# Designing an antibody against a VOC domain-containing protein

The target is a VOC domain-containing protein from the Terrabacteria group, and the sequence used here may be just one domain of it.

Target sequence: MENKFELAHLGINTPDPESALELAKLLSLVFNLNPRHGQKSEFAGEYFECMKSPFLGENGHIAMRTPDLDAAVEELRGKGFAFKMETAAYTEDGKLKNIYLDDEFGGFAIHIMRG

The site runs from a helical stretch, L21 to V30, through a loop, N32 to N34, into strand residues P35, R36, H37 and E42. The binder is an antibody Fv, numbered sequentially along each chain.

Starting design: VH: QVQLVQSGAEVKKPGSSVKVSCKASGGISIVSIVGWVRQAPGQGLEWVGSVLFTFGKANYARKFQGRVTITADKSSNIAYMELTSLRFEDTAVYYCARQELLVYDDDDSPQSFVMDVWGQGTTVTVSS VL: QSALTQPPSASGSPGQSVTISCTGTYNDSGRYSEVSWYQQHAGKVPKLMIFEFDKRPSGVPDRFSGSKSGNTASLTVSGLQAEDEADYYCSSTAGKKWGLVFGGGTKLTVL

Co-folded model of the target and the binder:
């Protein structure tokens, strides 16, 4: 069976925390989203992550979620894709939570996440 | 720090119009929304309308729909409120305020607003 | 139409505590909107004292506190001082289009 992937969110690079907050508020006002403070980002609902400083991807990043992240990693490796292992994040019980692909797509960094 | 400085007091006749300005100054930061609130003599605070400063999009309380126009000039950081067909009951102090969307740490709370910075108020007197 | 109901007046002696209520209806989704409190001295502009039911902006004394129970928000002024004599307004978000609603106001007198 092929793994299913869904678009989770779009990451947008901004130069500083004030710019990130401003953008998250603006997107929230326009699209009726609920803004939320995060540690590295300001969020506009579930769709937009506004980075408090520039991060991976020239144009930002795209998050794709999949129910079985370990199987998805294996499938993508089978297609010849590599991962930035230093970006691997784990749950408290040691399961992979998210990881970035090594390649960029259209100037976007891609990470896949369990969901 | 944002400071809001409003235009001076106005005395108007019934049936005329008034346009009040509100300039953001003192190290201009982006103000997402400028809200307008009035207070008639001896009365409480009443929301008139608000403008999303970035795009100049405004919304109005139903009571004022059709008589009020609220605009923003992004290049000068000035918001305006124009009220037409003035009546005696429009006599009030008109405030502008920075209207802030609240942002939470822990969950997706519904949108909620506060007015954290207020202009000094503009007294509009409608008198024959 | 959302309405926020406040008592028209409240009073206390110096050093006492006074509580001002703000009662509203649930919104259409059955959720209660966040409540803020504003202080207005006679002839002055309003000042934000409490937001998100119980949070204070920087510079507001901790003798001003807020709380919520059911559909009622409350502002409590403890250790009442003469300078606390002012009008107090609650406010909440009113439906769509970035609207606000204010309560009718409570005149606090320090006896």
């Amino acid at each position: 069976m092929e793994n299913k992937f869904e678009l989770a969110h779009l990451g947008i690079n901004t130069p500083d925390p004030e710019s990130a907050l401003e953008l998250a508020k603006l997107l929230s006002l326009v699209f009726n989203l609920n803004p939320r403070h995060g540690q590295k980002s300001e969020f506009a609902g579930e769709y937009f992550e506004c980075m408090k400083s520039p991060f991976l991807g020239e144009n930002g990043h795209i998050a794709m979620r999949t129910p079985d992240l370990d199987a998805a990693v294996e499938e993508l490796r089978g297609k010849g894709f590599a991962f930035k292992m230093e970006t691997a994040a784990y749950t408290e019980d040691g399961k992979l939570k998210n990881i970035y692909l090594d390649d960029e797509f259209g100037g976007f960094a891609i990470h896949i996440m369990r969901g | 720090q944002v400071q809001l400085v409003q235009s001076g007091a106005e005395v108007k006749k019934p049936g005329s119009s008034v346009k009040v300005s509100c300039k953001a100054s003192g190290g201009i930061s982006i103000v997402s929304i400028v809200g307008w609130v009035r207070q008639a003599p001896g009365q409480g605070l009443e929301w008139v309308g608000s403008v999303l400063f970035t795009f100049g999009k405004a919304n109005y309380a139903r009571k004022f729909q059709g008589r009020v126009t609220i605009t923003a000039d992004k290049s000068s950081n000035i918001a305006y409120m124009e009220l037409t067909s003035l009546r005696f009951e429009d006599t009030a102090v008109y405030y502008c305020a920075r209207q802030e969307l609240l942002v939470y740490d822990d969950d997706d709370s519904p949108q909620s607003f506060v007015m954290d910075v207020w202009g000094q108020g503009t007294t509009v007197t409608v008198s024959s | 139409q959302s309405a926020l109901t406040q008592p028209p007046s409240a009073s206390g002696s110096p050093g006492q505590s006074v509580t001002i209520s703000c009662t509203g209806t649930y919104n259409d989704s059955g959720r209660y909107s966040e409540v803020s409190w504003y202080q207005q001295h006679a002839g002055k502009v309003p000042k934000l004292m409490i937001f998100e039911f119980d949070k204070r902006p920087s510079g507001v004394p901790d003798r001003f506190s807020g709380s919520k129970s059911g559909n009622t928000a409350s502002l409590t002024v403890s250790g009442l001082q003469a300078e606390d004599e002012a009008d107090y307004y609650c406010s909440s978000t009113a439906g769509k289009k970035w609207g606000l609603v204010f309560g009718g106001g409570t005149k606090l007198t320090v006896l």

Every structure and binding effect described here is a computational prediction, with nothing measured. Each candidate is made from the working design, the best so far, and compared with it.

## 1. Heavy-chain Y104S

Problem: What happens when Y104S puts a small polar side chain in heavy-chain CDR-H3?

Solution: The candidate is predicted to bind worse and is set aside. Y104 forms a backbone-to-backbone hydrogen bond with target H37, and serine keeps it. The contacts therefore leave the decline unexplained, though serine may make the loop more flexible.

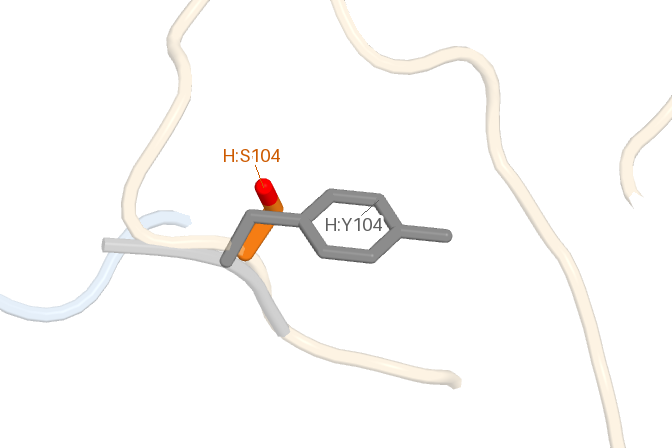
Heavy-chain Y104S is shown with the old side chain gray and the new one orange, while target residues, blue in these close-ups, are too distant to appear. Only one of the repeated predictions is pictured each time, with dashes for its possible hydrogen bonds; only those that persist from model to model count as bonds in the text.

## 2. Heavy-chain L102D

Problem: How does heavy-chain L102D, which adds a negative charge to CDR-H3, affect the design?

Solution: It is expected to hurt badly. L102 only grazes target P35, yet with aspartate the complex can no longer be modelled reliably. So light a contact hardly accounts for this, and leucine may instead support the loop's shape.

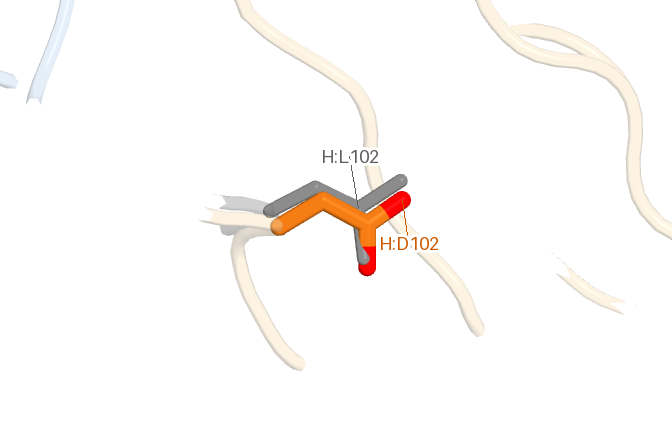
Heavy-chain L102D is shown, with no target residue near enough to draw.

## 3. Heavy-chain L101Y and S109G

Problem: What follows from combining heavy-chain L101Y and S109G in CDR-H3?

Solution: This candidate scores far below the working design. Originally, L101 rests against target L29 and P35, while S109 has a backbone hydrogen bond to target N34. After the edits, the binder's placement is uncertain. Tyrosine could crowd the hydrophobic patch, or glycine could loosen the loop, but the pair does not separate these possibilities.

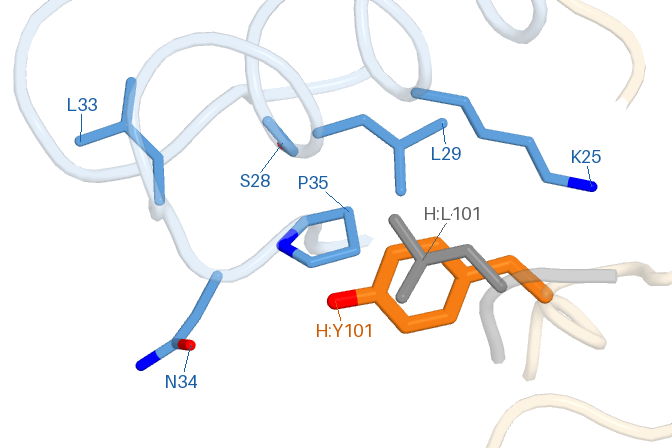
Heavy-chain L101Y is laid onto the earlier design's pose beside target K25, S28, L29, L33, N34 and P35.

## 4. Heavy-chain Y104F and D105E

Problem: What do the conservative heavy-chain edits Y104F and D105E do together?

Solution: Predicted binding stays about the same, and neither is kept. F104 retains the backbone bond with target H37, and E105 skims target R36 and H37 just as aspartate does. Heavy-chain L101 gains contact with target K25, without an evident benefit. The tyrosine hydroxyl appears dispensable, at least in this pairing.

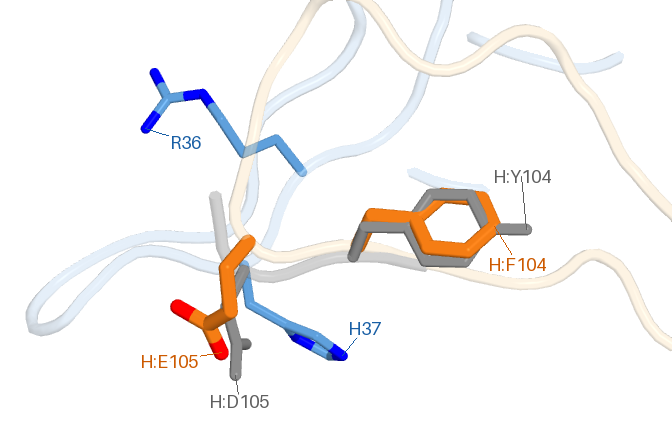
Heavy-chain Y104F and D105E appear with target R36 and H37.

## 5. Heavy-chain Y104V

Problem: How does the design respond to a branched hydrophobic residue, heavy-chain Y104V?

Solution: It is predicted to bind far more weakly. Where tyrosine makes its backbone bond with target H37, valine yields no dependable model of the complex. Valine branches right beside the backbone and may favor a loop shape that suits this site poorly.

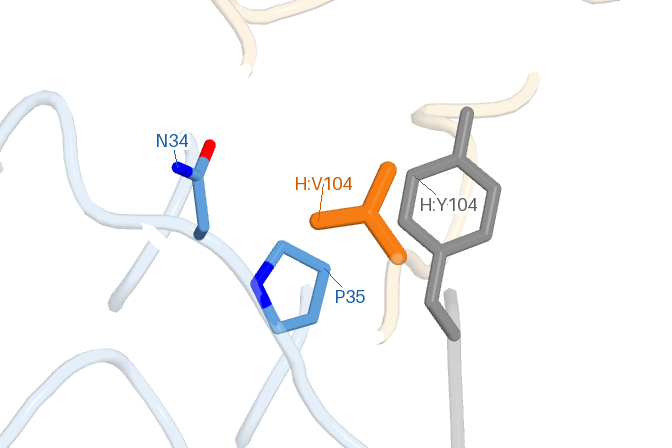
Heavy-chain Y104V appears with target N34 and P35.

## 6. Heavy-chain D108Q

Problem: What is the effect of removing a CDR-H3 charge with heavy-chain D108Q?

Solution: The candidate scores about level with the working design and is not adopted. D108 brushes target N34, whereas glutamine has no consistent target contact. That marginal touch seems to contribute little at this stage.

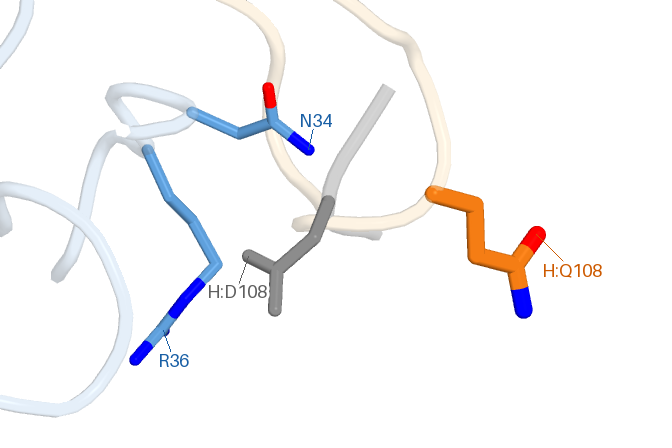
Heavy-chain D108Q appears with target N34 and R36.

## 7. Heavy-chain E100Y

Problem: What happens when heavy-chain E100Y exchanges an acid for an aromatic ring in CDR-H3?

Solution: The edit is predicted to diminish binding sharply. E100 forms a salt bridge with target K25, and the tyrosine version has no trustworthy bound arrangement. Charge and size change together, so this candidate alone cannot show which matters.

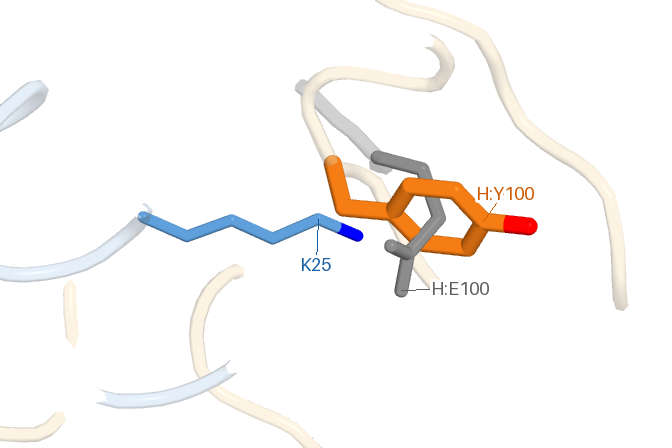
Heavy-chain E100Y is laid onto the earlier design's pose beside target K25.

## 8. Heavy-chain Y104P

Problem: How does heavy-chain Y104P, which constrains the backbone, fare?

Solution: It is predicted to bind better and becomes the working design. P104 preserves the backbone bond with target H37, presumably through its carbonyl, since proline has no amide hydrogen. Nearby, heavy-chain V103 gains contact with target L21 and a backbone hydrogen bond to H37, and heavy-chain L101 reaches target K25.

Loop shape is a plausible explanation for the whole series. Proline may hold a favorable conformation that the aromatic residues permit, serine holds less well and valine disfavors.

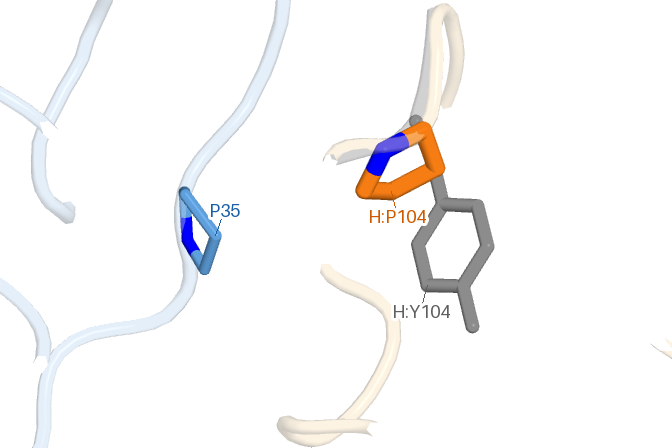
Heavy-chain Y104P appears with target P35.

## 9. Heavy-chain V31I and F113L

Problem: What comes of pairing heavy-chain V31I in CDR-H1 with heavy-chain F113L in CDR-H3?

Solution: The pair is expected to hurt greatly. Beforehand, V31 lies against target E22, K25 and L26, and F113 against target L29. Afterward, the binder cannot be placed with confidence. Isoleucine may crowd the helix, or leucine may cover L29 less well, but neither edit can be blamed alone.

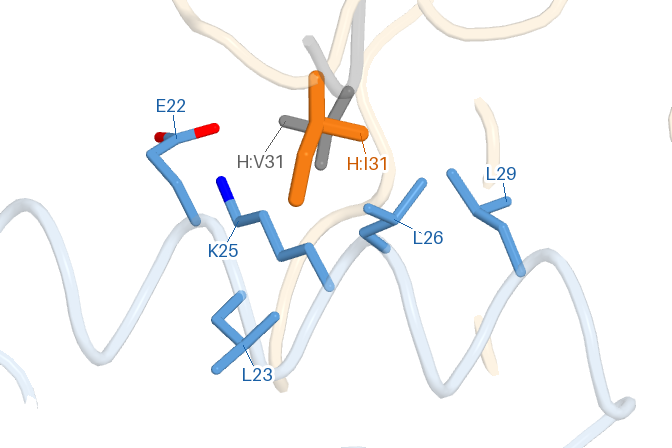
Heavy-chain V31I appears with target E22, L23, K25, L26 and L29.

## 10. Heavy-chain V103S

Problem: What does heavy-chain V103S do by making this CDR-H3 residue smaller and polar?

Solution: The candidate is predicted to bind more weakly. V103 nestles among target L21, K25, P35, R36 and H37. Serine keeps P35, H37 and the backbone bond to H37, but loses the rest. New backbone hydrogen bonds, from heavy-chain L101 to target K25 and heavy-chain Q111 to target N34, apparently cannot replace the lost nonpolar packing.

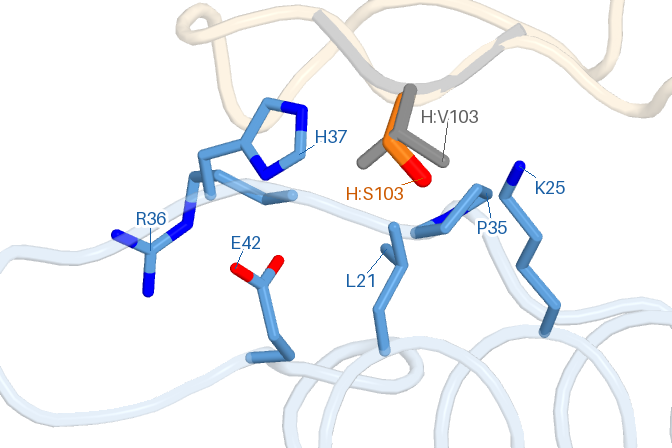
Heavy-chain V103S appears with target L21, K25, P35, R36, H37 and E42.

## 11. Heavy-chain V31S and light-chain A94G

Problem: What results from heavy-chain V31S together with light-chain A94G in CDR-L3?

Solution: The combination is predicted to boost binding, and both edits carry forward. S31 keeps valine's contacts with target K25 and L26, and hydrogen-bonds to target E22 where valine only presses against it. Heavy-chain S29 also gains a hydrogen bond and packing with E22, while heavy-chain I30 meets L26.

Light-chain position 94 has no persistent target contact before or after. A small hydroxyl suits an acidic neighbor, making V31S the likelier contributor, although its effect is not isolated.

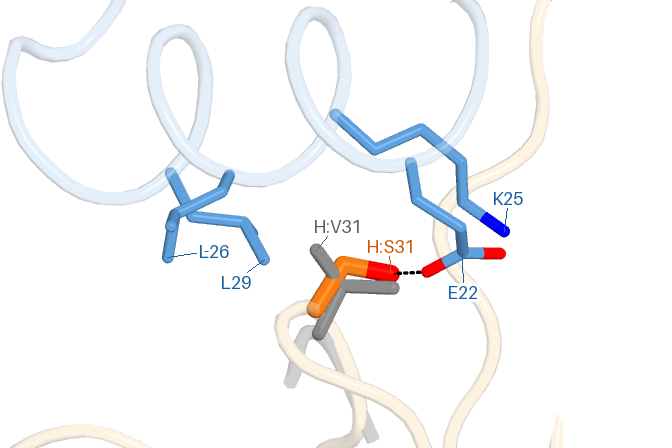
Heavy-chain V31S appears with target E22, K25, L26 and L29.

## 12. Heavy-chain E100Q

Problem: How does heavy-chain E100Q, neutral but similar in size, compare?

Solution: Predicted binding is essentially unchanged, so glutamate stays. The salt bridge with target K25 dwindles to a faint contact. This suggests that the charge is dispensable, and that tyrosine's earlier result owes more to its bulk or shape.

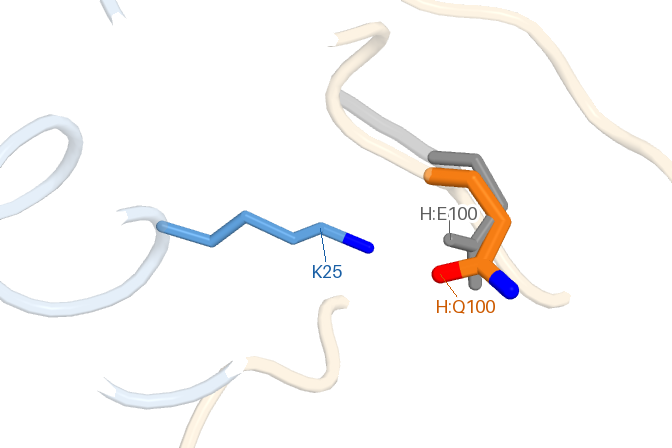
Heavy-chain E100Q appears with target K25.

## 13. Heavy-chain D105Y

Problem: What happens when heavy-chain D105Y places a ring beside P104?

Solution: The candidate is predicted to bind more tightly and becomes the working design. Aspartate only skims target R36 and H37, whereas tyrosine settles against H37. An aromatic ring probably offers histidine a broader packing surface than either aspartate or the glutamate tried earlier.

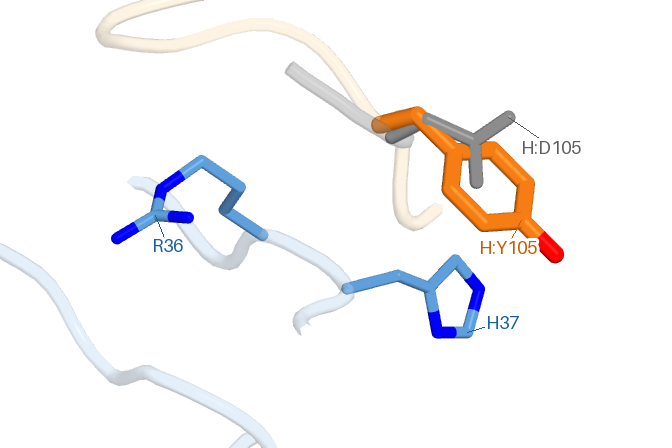
Heavy-chain D105Y appears with target R36 and H37.

## 14. Heavy-chain V103Y

Problem: What does a larger side chain, heavy-chain V103Y, do here?

Solution: It scores far below the working design. Valine fits among target L21, K25, P35, R36 and H37, with a backbone bond to H37, while tyrosine leaves the bound arrangement unresolved. Taken with serine, this suggests a snug space that serine underfills and tyrosine overfills.

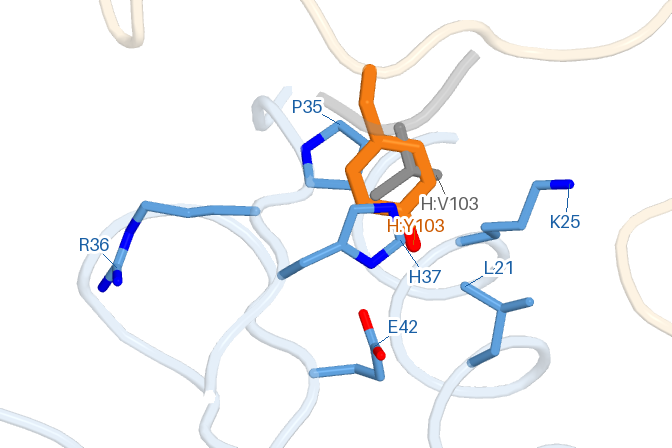
Heavy-chain V103Y appears with target L21, K25, P35, R36, H37 and E42.

## 15. Heavy-chain L52P and F55G

Problem: How do heavy-chain L52P and F55G in CDR-H2 affect the design?

Solution: The candidate is predicted to bind worse and is dropped. L52 and F55 both cover target L26, and neither replacement holds a target contact. Heavy-chain S29 and I30 also lose their packing against target E22, and heavy-chain S31 loses a backbone bond to it. Light-chain K97 gains a hydrogen bond to target N32, apparently too little to compensate. Uncovering L26 or reshaping the loop could explain the decline, and the edits' shares are unknown.

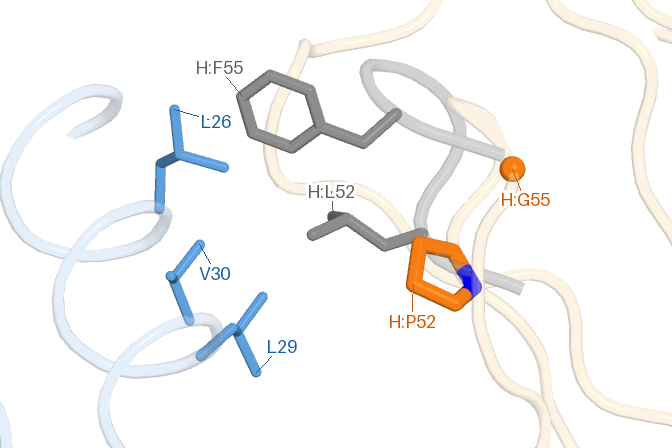
Heavy-chain L52P and F55G appear with target L26, L29 and V30.

## The final design

The best design is candidate 13, carrying heavy-chain V31S, Y104P and D105Y and light-chain A94G. It is predicted to bind far better than the start, with a confidently modelled interface.

Final design: VH: QVQLVQSGAEVKKPGSSVKVSCKASGGISISSIVGWVRQAPGQGLEWVGSVLFTFGKANYARKFQGRVTITADKSSNIAYMELTSLRFEDTAVYYCARQELLVPYDDDSPQSFVMDVWGQGTTVTVSS VL: QSALTQPPSASGSPGQSVTISCTGTYNDSGRYSEVSWYQQHAGKVPKLMIFEFDKRPSGVPDRFSGSKSGNTASLTVSGLQAEDEADYYCSSTGGKKWGLVFGGGTKLTVL

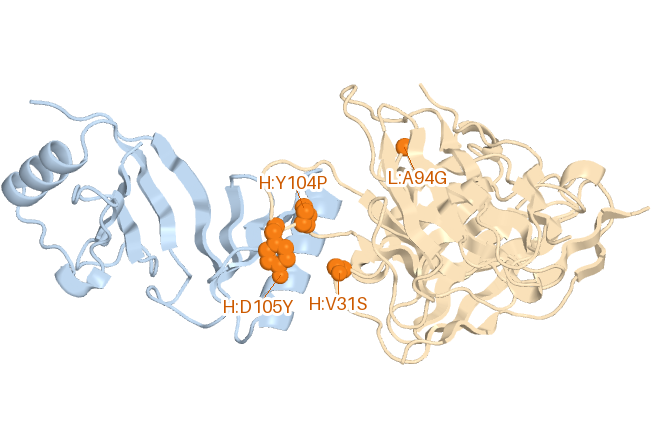
The whole final complex shows the target in pale blue, the binder in pale orange and side chains that differ from the start as orange spheres.

## What the target wants

Along the target helix, the predictions favor hydrophobic cover: heavy-chain I30, L52 and F55 over L26, and heavy-chain I33, L101 and F113 with light-chain W98 over L29. Target E22 appears to suit small hydrogen-bond donors at heavy-chain positions 29 and 31. Opposite target K25, heavy-chain position 100 accepts glutamate or glutamine.

At the target strand, they favor a compact hydrophobic residue at heavy-chain position 103, proline at 104 and an aromatic ring at 105 against H37. The final model also has heavy-chain D107 forming a salt bridge with target R36, and heavy-chain D108, S109 and Q111 hydrogen-bonding to target N34, though these contacts' individual worth is unproven.

In the heavy chain, the predictions argue against tyrosine at 100 or 103, aspartate at 102, serine at 103 or 104, and valine at 104. They also disfavor the pairs L101Y with S109G, V31I with F113L, and L52P with F55G.